# Nanobody replacements against a YabP/YqfC family sporulation protein

The target was a YabP/YqfC family sporulation protein from Oscillospiraceae.

Target sequence: MKRKIKQKIKETLAFPAEVIMDSPKIVLEANYNVWIENYIGIIEYSDKEVKVNTADFIVKITGESLLMDFVTNEDLSISGKITSVVYE

Starting nanobody, numbered sequentially along the chain: QVQLQESGGGLVQAGGSLRLSCVASGRTSGLNQYVWFRQAPGKERKFVAAIVNDSPVYAESVKGRFTISRDNAKNTVHLQMNSLKPEDTAVYYCHSHDKSLGEEYWGKGTQVTVSS

Structure prediction before any mutation:
């Protein structure tokens, strides 16, 4: 239902489908993994800092030995020793 | 051990195109991700594009202009760079990570210079 309604809104307003994005879902597993659903793209990626763009905010992940473990068009995970997750 | 070798850099005018290649040799069976970074003089190395489990992801600054692809048969990753701008001028580095060994590998880099 909810996804069907969002698609109808996009069509009615004549926006490209990408303009009306779902909010991100961010899941922390202790301090070793961050899973992000519904991301837009990567702003910065290094072993110490990853910035991920989303519909609502930038997710800034800081730590050591950071690595993208999993990537699709909509979801990603960052593994490593995570010291902070900040929304900007 | 894994060795990464970049090629395809050079001088090109703004609006032009270049195709970079990264050839992996050695114990490559554990490599399932490749990353392109770039570094302009006096700047930090920055993410450009990656291919992780055959899925591409791009820095927002290059999305729509650059395409990363992988030829598994040749252990080669390509970065097709279109609509080049002077701000794309940098040394481009290929990087890979072996998850089972926890080891990372860097190429020596290839220079890309985009003139206005």
């Amino acid at each position: 239902m909810k996804r069907k309604i969002k698609q109808k809104i996009k069509e009615t307003l004549a926006f490209p489908a990408e303009v009306i994005m779902d909010s991100p879902k961010i899941v922390l597993e202790a301090n070793y993994n961050v899973w992000i659903e519904n991301y837009i793209g990567i702003i910065e990626y290094s072993d110490k800092e990853v910035k991920v763009n989303t519909a609502d905010f930038i997710v800034k992940i800081t730590g050591e030995s950071l690595l993208m473990d999993f990537v699709t068009n909509e979801d990603l995970s960052i593994s490593g020793k995570i010291t902070s997750v900040v929304y900007e | 051990q894994v060795q990464l070798q970049e090629s395809g850099g050079g001088l090109v005018q703004a609006g032009g195109s270049l195709r970079l290649s990264c050839v992996a040799s050695g114990r490559t069976s554990g490599l399932n991700q490749y990353v392109w970074f770039r570094q302009a003089p006096g700047k930090e190395r920055k993410f450009v594009a990656a291919i992780v489990n055959d899925s591409p992801v791009y820095a927002e600054s290059v999305k729509g202009r650059f395409t990363i692809s992988r030829d598994n048969a040749k252990n080669t990753v390509h970065l097709q760079m279109n609509s080049l701008k002077p701000e794309d001028t940098a040394v481009y580095y290929c990087h890979s990570h072996d998850k089972s060994l926890g080891e990372e590998y860097w190429g020596k880099g290839t220079q890309v210079t985009v003139s206005s």

All structures and binding effects described here came from computational prediction, not from measurements at the bench.

## Round 1: Q to W at position 33

Predicted binding deteriorated sharply after replacing Q with W at position 33, in CDR1. Q33 had only grazed the target's L67 and M68, and with W the binder could not be placed reliably. The large indole ring may have had too little room. The starting design remained the template for the next replacement.

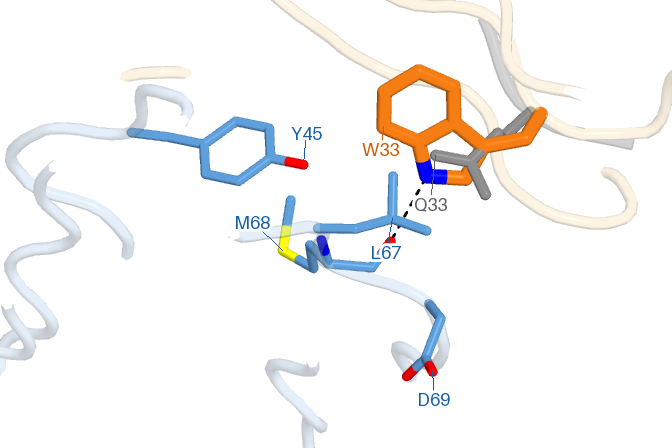
Q to W at position 33 near target Y45, L67, M68 and D69, with the old side chain gray, the new one orange and target residues blue. Throughout, dashed lines are the polar contacts of just the one model drawn; the text follows the consensus of the predictions, so the two can differ.

## Round 2: H to E at position 97

Compared with the template, the variant with H to E at position 97 was predicted to bind more weakly. In CDR3, H97 had rested against the target's L67, whereas E made no lasting contact. A carboxylate probably covered leucine less well than a ring did. Although the binder's V52 gained contact with target D69, the template stayed.

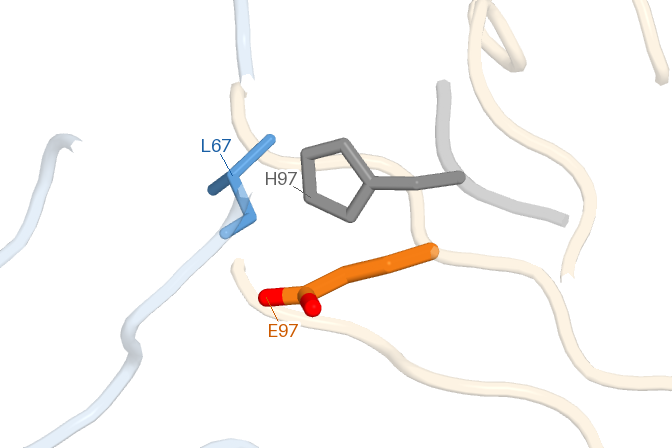
H to E at position 97, with target L67.

## Round 3: S to N at position 55 and P to W at position 56

In a word, the prediction for S to N at position 55 with P to W at position 56 was neutral. In CDR2, N55 preserved serine's packing against target V71 and its hydrogen bond to that residue's backbone. P56 had brushed V71, but W found no steady partner, and the binder's F47 lost target M68. Neither replacement was kept.

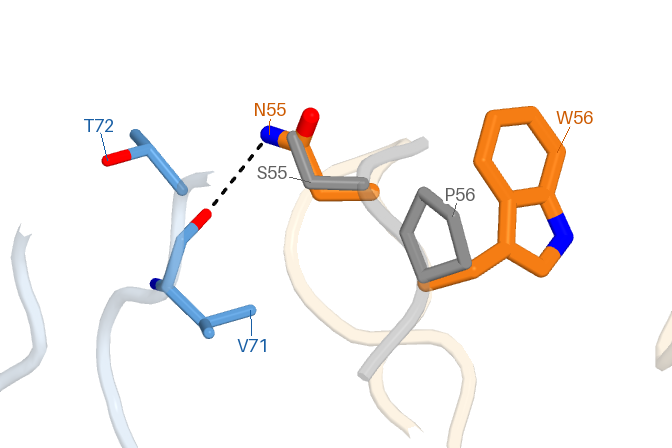
S to N at position 55 and P to W at position 56, with target V71 and T72.

## Round 4: S to G at position 55

The variant with S to G at position 55 lost predicted affinity and was dropped. Both the hydrogen bond and the packing with target V71 disappeared. Glycine has no side chain to supply them, and its flexibility may also have loosened the loop.

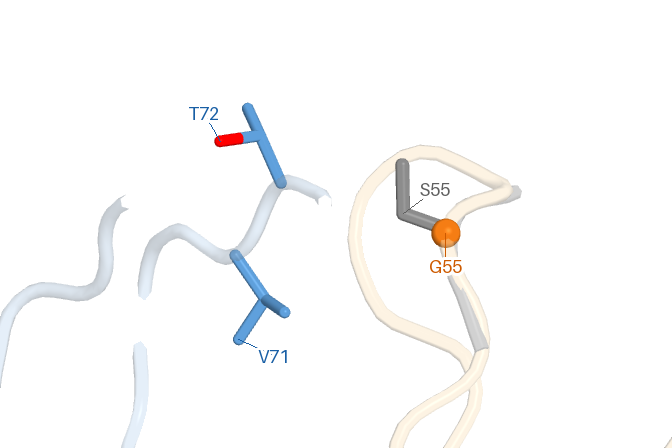
S to G at position 55, with target V71 and T72.

## Round 5: A to L at position 50 and P to I at position 56

Replacing A with L at position 50 and P with I at position 56 made predicted binding weaker. In CDR2, A50 had skimmed target M68, while L reached Y45; I56 lost proline's light touch on target V71. The binder's V57 gained target I42, but its F47 and V57 both lost M68, and its E60 lost target G41. This rearrangement could not be attributed to either replacement alone, and the pair was discarded.

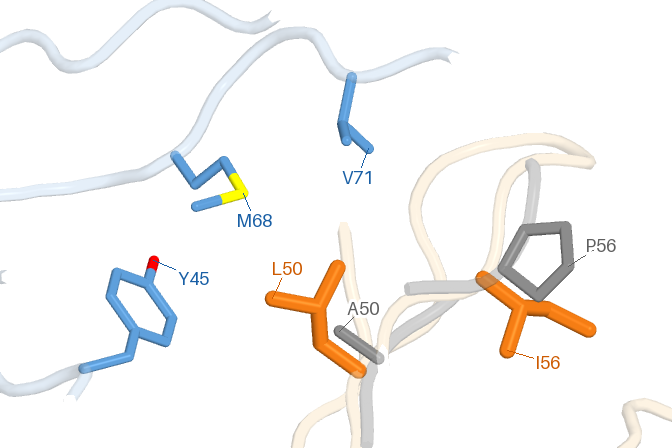
A to L at position 50 and P to I at position 56, with target Y45, M68 and V71.

## Round 6: V to S at position 52 and A to P at position 59

Modelled binding deteriorated greatly after V to S at position 52 together with A to P at position 59, both in CDR2. V52 had leaned on target V71, and A59 had lightly touched target I42. The variant had no dependable bound structure and was dropped. Serine removed hydrophobic surface and proline restricted the backbone, so either could have been responsible.

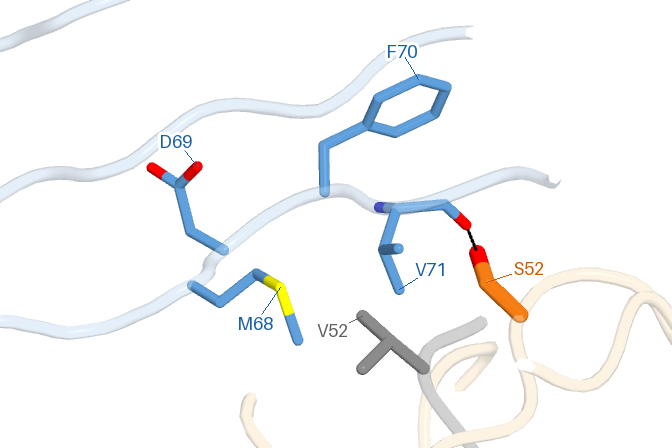
V to S at position 52, with target M68, D69, F70 and V71.

## Round 7: V to I at position 52

Against the template, the variant with V to I at position 52 was predicted to bind more tightly. Valine had contacted target V71, while isoleucine also reached M68 and D69. Its extra carbon plausibly covered more of this target strand. The binder's F47 and V57 gave up M68, V57 gained target I42, and binder K63 lost its hydrogen bond to the backbone of target I40. This variant became the template.

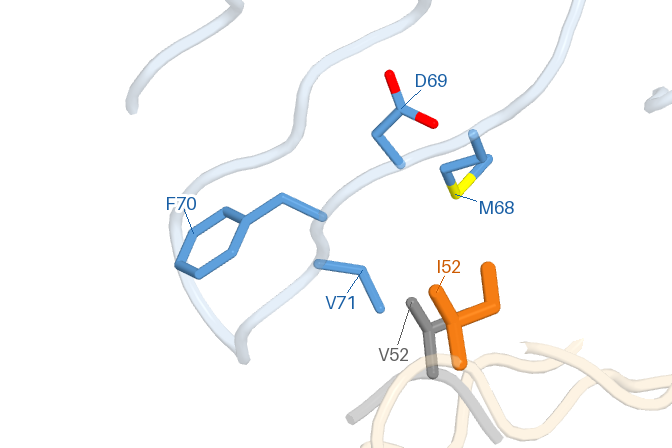
V to I at position 52, with target M68, D69, F70 and V71.

## Round 8: Y to D at position 58

The one-word prediction for Y to D at position 58 was better. Both residues at this CDR2 position only grazed target I42, and the binder's V57 lost its packing there, so the contacts did not explain the gain. An effect on loop shape or overall charge was possible. D58 joined I52 in the template.

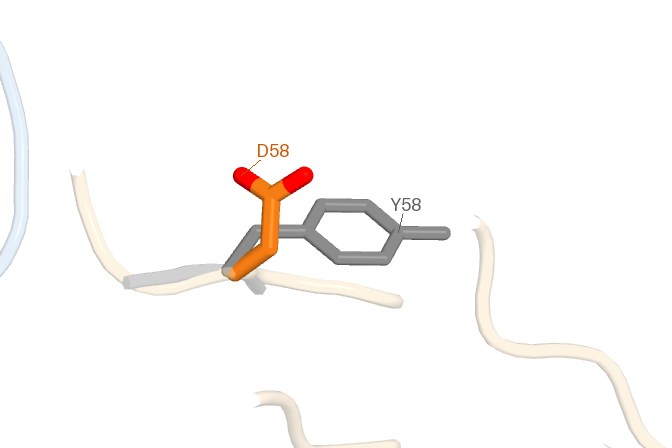
Y to D at position 58, with no target residue close enough to draw.

## Round 9: A to L at position 50 and V to A at position 57

The variant with A to L at position 50 and V to A at position 57 gained predicted affinity. A50 had made no steady contact in the template, whereas L nestled against target Y45 and M68. At CDR2 position 57, packing against target V71 gave way to faint contacts with Y39, I42 and V71. The binder's I52 gained packing against target D69 and F70.

Leucine had accompanied a loss in round 5, so context apparently mattered. Shrinking residue 57 may have made room for it, though neither replacement was tested alone. Both entered the template.

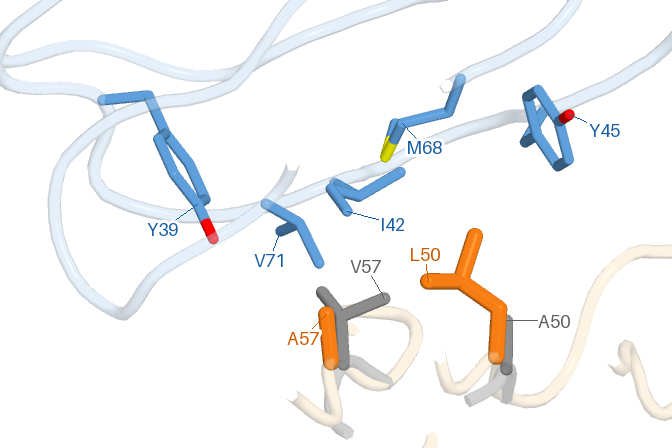
A to L at position 50 and V to A at position 57, with target Y39, I42, Y45, M68 and V71.

## Round 10: L to R at position 50

Replacing L with R at position 50 made predicted binding far weaker. Leucine had sat against target Y45 and M68, but arginine yielded no trustworthy complex. A long, charged side chain was probably hard to bury against these largely nonpolar residues. L50 stayed.

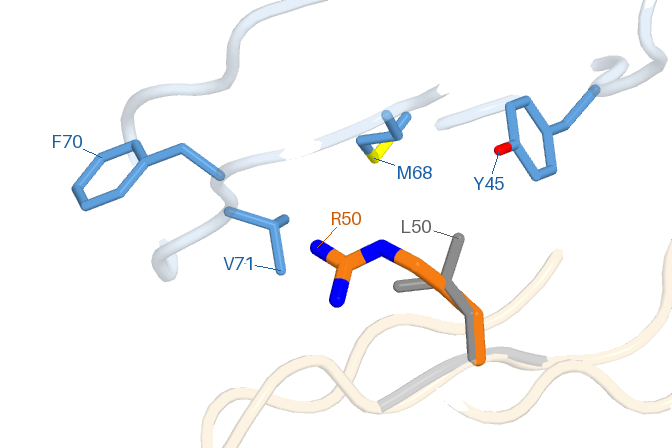
L to R at position 50, with the variant laid onto the earlier design's pose beside target Y45, M68, F70 and V71.

## Round 11: S to R at position 55

Predicted binding remained comparable after S to R at position 55. Arginine lost the hydrogen bond to the backbone of target V71, but still lay against that residue and also reached T72. The added packing may have compensated, or the bond may have mattered little. The template kept S55.

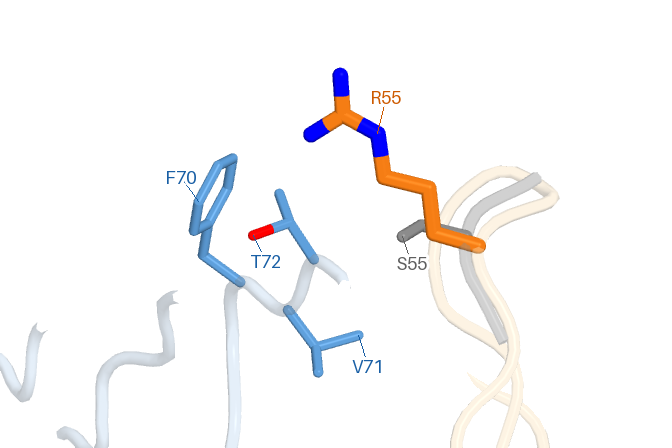
S to R at position 55, with target F70, V71 and T72.

## Round 12: A to H at position 57

Set beside the template, the variant with A to H at position 57 was expected to bind more weakly. Alanine had only brushed the target, while histidine hydrogen-bonded to the backbone of target V71 and pressed against V71 and T72. However, the binder's L50, I52 and S55 lost their packing with target M68, D69 and V71, respectively. The ring seemed to win its contacts by displacing its neighbours, and A57 stayed.

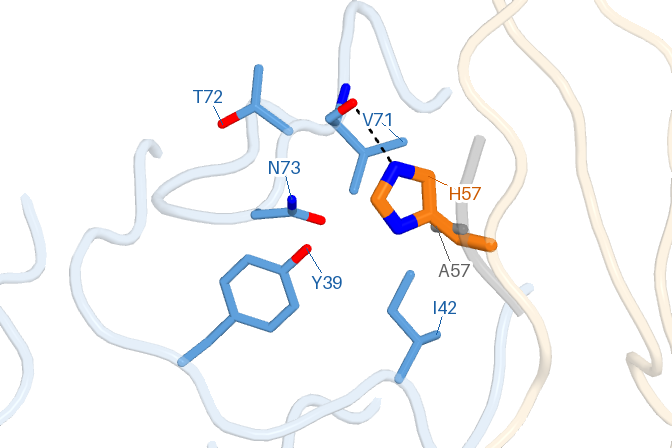
A to H at position 57, with target Y39, I42, V71, T72 and N73.

## Round 13: S to D at position 55

Summed up in a word, S to D at position 55 was predicted to be neutral. Aspartate kept the packing against target V71 without the hydrogen bond, and binder K63 lost its bond to target I40. With either charge tolerated and glycine unfavorable, having a side chain against V71 appeared to matter more than hydrogen bonding. The template was unchanged.

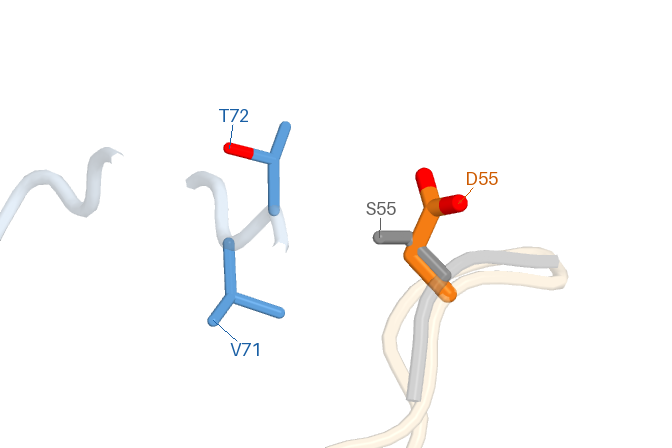
S to D at position 55, with target V71 and T72.

## Round 14: I to V at position 52 and S to N at position 55

The variant with I to V at position 52 and S to N at position 55 roughly kept its predicted affinity. Valine retained target D69 and V71 but lost M68 and F70, while asparagine reproduced serine's contacts with V71. The binder's V35 gained target Y45, and its K63 lost the bond to target I40. Isoleucine's advantage may have been smaller in this background, or N55 may have offset its loss. Neither replacement was adopted.

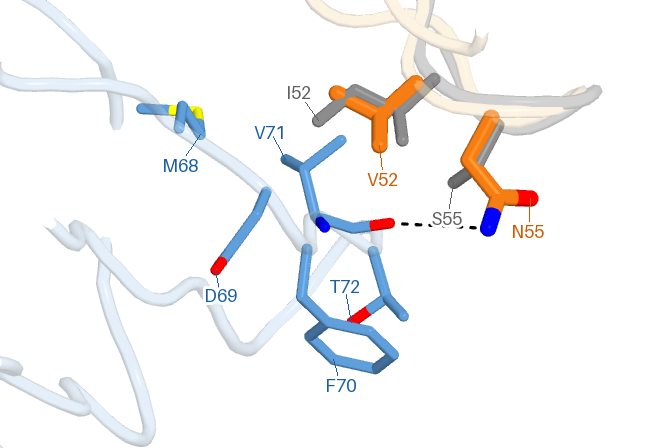
I to V at position 52 and S to N at position 55, with target M68, D69, F70, V71 and T72.

## Round 15: A to P at position 59

Replacing A with P at position 59 made modelled binding much weaker. Alanine's slight contact with target I42 vanished, as did the hydrogen bonds from binder S55 and K63 to the target backbone, although binder V35 and A57 gained packing with target Y45 and V71. Proline may have distorted the backbone beside the binder's E60, which bonded to target I42 in the template. It might also have sufficed for the loss in round 6. A59 stayed.

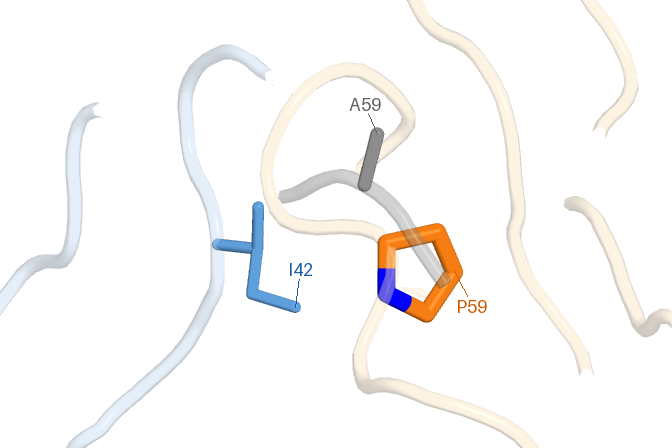
A to P at position 59, with target I42.

## Round 16: A to L at position 59

Predicted binding deteriorated steeply after A to L at position 59. Where alanine had skimmed target I42, leucine packed against I43, so the contacts alone did not explain the loss. Together with the proline result, this suggested a site that needed a small residue and an undisturbed backbone. The replacement was discarded.

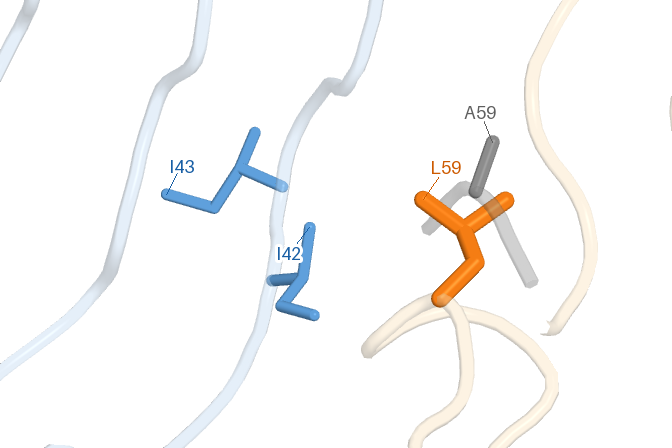
A to L at position 59, with target I42 and I43.

## Round 17: I to R at position 52

Relative to the template, the variant with I to R at position 52 was predicted to bind far more weakly. Isoleucine had covered target M68 through V71, whereas arginine held only D69, through packing and a hydrogen bond to its backbone. Binder Q33 and S55 also lost their bonds to the backbones of target M68 and V71. The new polar contact apparently could not substitute for hydrophobic coverage, and I52 stayed.

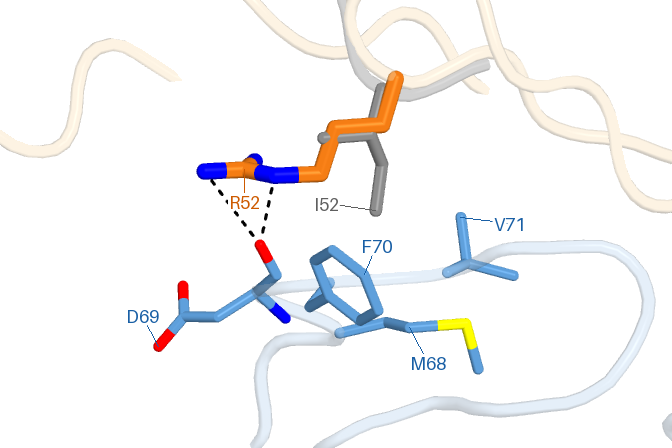
I to R at position 52, with target M68, D69, F70 and V71.

## Round 18: D to Y at position 58

In a word, the prediction for D to Y at position 58 was worse. Either residue made only glancing contact with target I42, again leaving the difference unexplained. The reversal agreed with round 8, and D58 was retained.

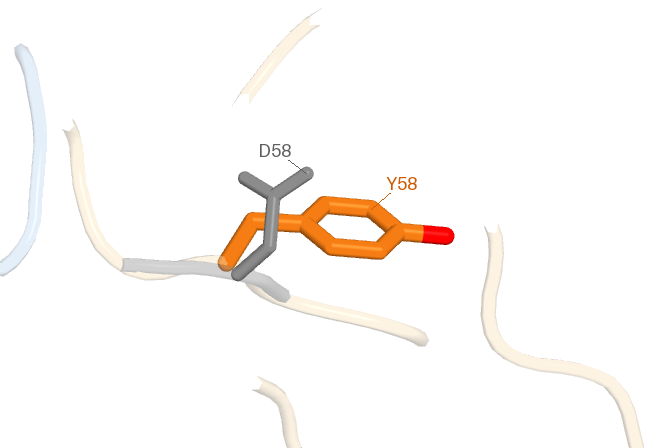
D to Y at position 58, with no target residue close enough to draw.

## The final design and what the target wants

The best design was the template from round 9, carrying L50, I52, A57 and D58. It was predicted to bind far better than the starting nanobody, with a confidently modelled interface.

Final sequence: QVQLQESGGGLVQAGGSLRLSCVASGRTSGLNQYVWFRQAPGKERKFVALIINDSPADAESVKGRFTISRDNAKNTVHLQMNSLKPEDTAVYYCHSHDKSLGEEYWGKGTQVTVSS

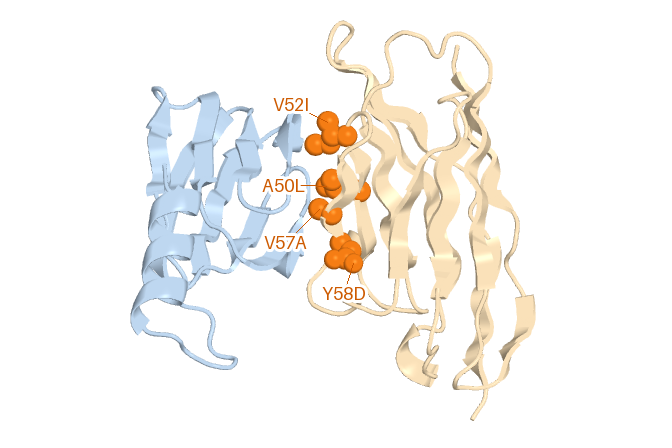
The whole final complex, with the target pale blue, the binder pale orange and side chains that differ from the start as orange spheres.

The predictions favored hydrophobic coverage of the target's strands. The binder's F47 lay against target I42 and Y45, its L50 against Y45 and M68, and its I52 along M68 to V71. Aliphatic side chains suited positions 50 and 52, with L50 favored in combination with A57. Binder H97 and K99 covered target L67.

Polar contacts accompanied this packing. The binder's E60 formed a backbone-to-backbone hydrogen bond with target I42 and also bonded to N53. Binder Q33 bonded to target Y45 and the M68 backbone, while binder S55 and K63 bonded to the backbones of target V71 and I40. Salt bridges joined binder K46 to target E44 and binder K99 to target D69. Of these binder positions, only 33 and 55 were varied.

Elsewhere in the binder, the predictions favored small residues at 57 and 59, D over Y at 58, and a side chain touching target V71 at 55, where S, N, R and D all served. They argued against R at 50 or 52, W at 33, G at 55, H at 57, P or L at 59, and E at 97.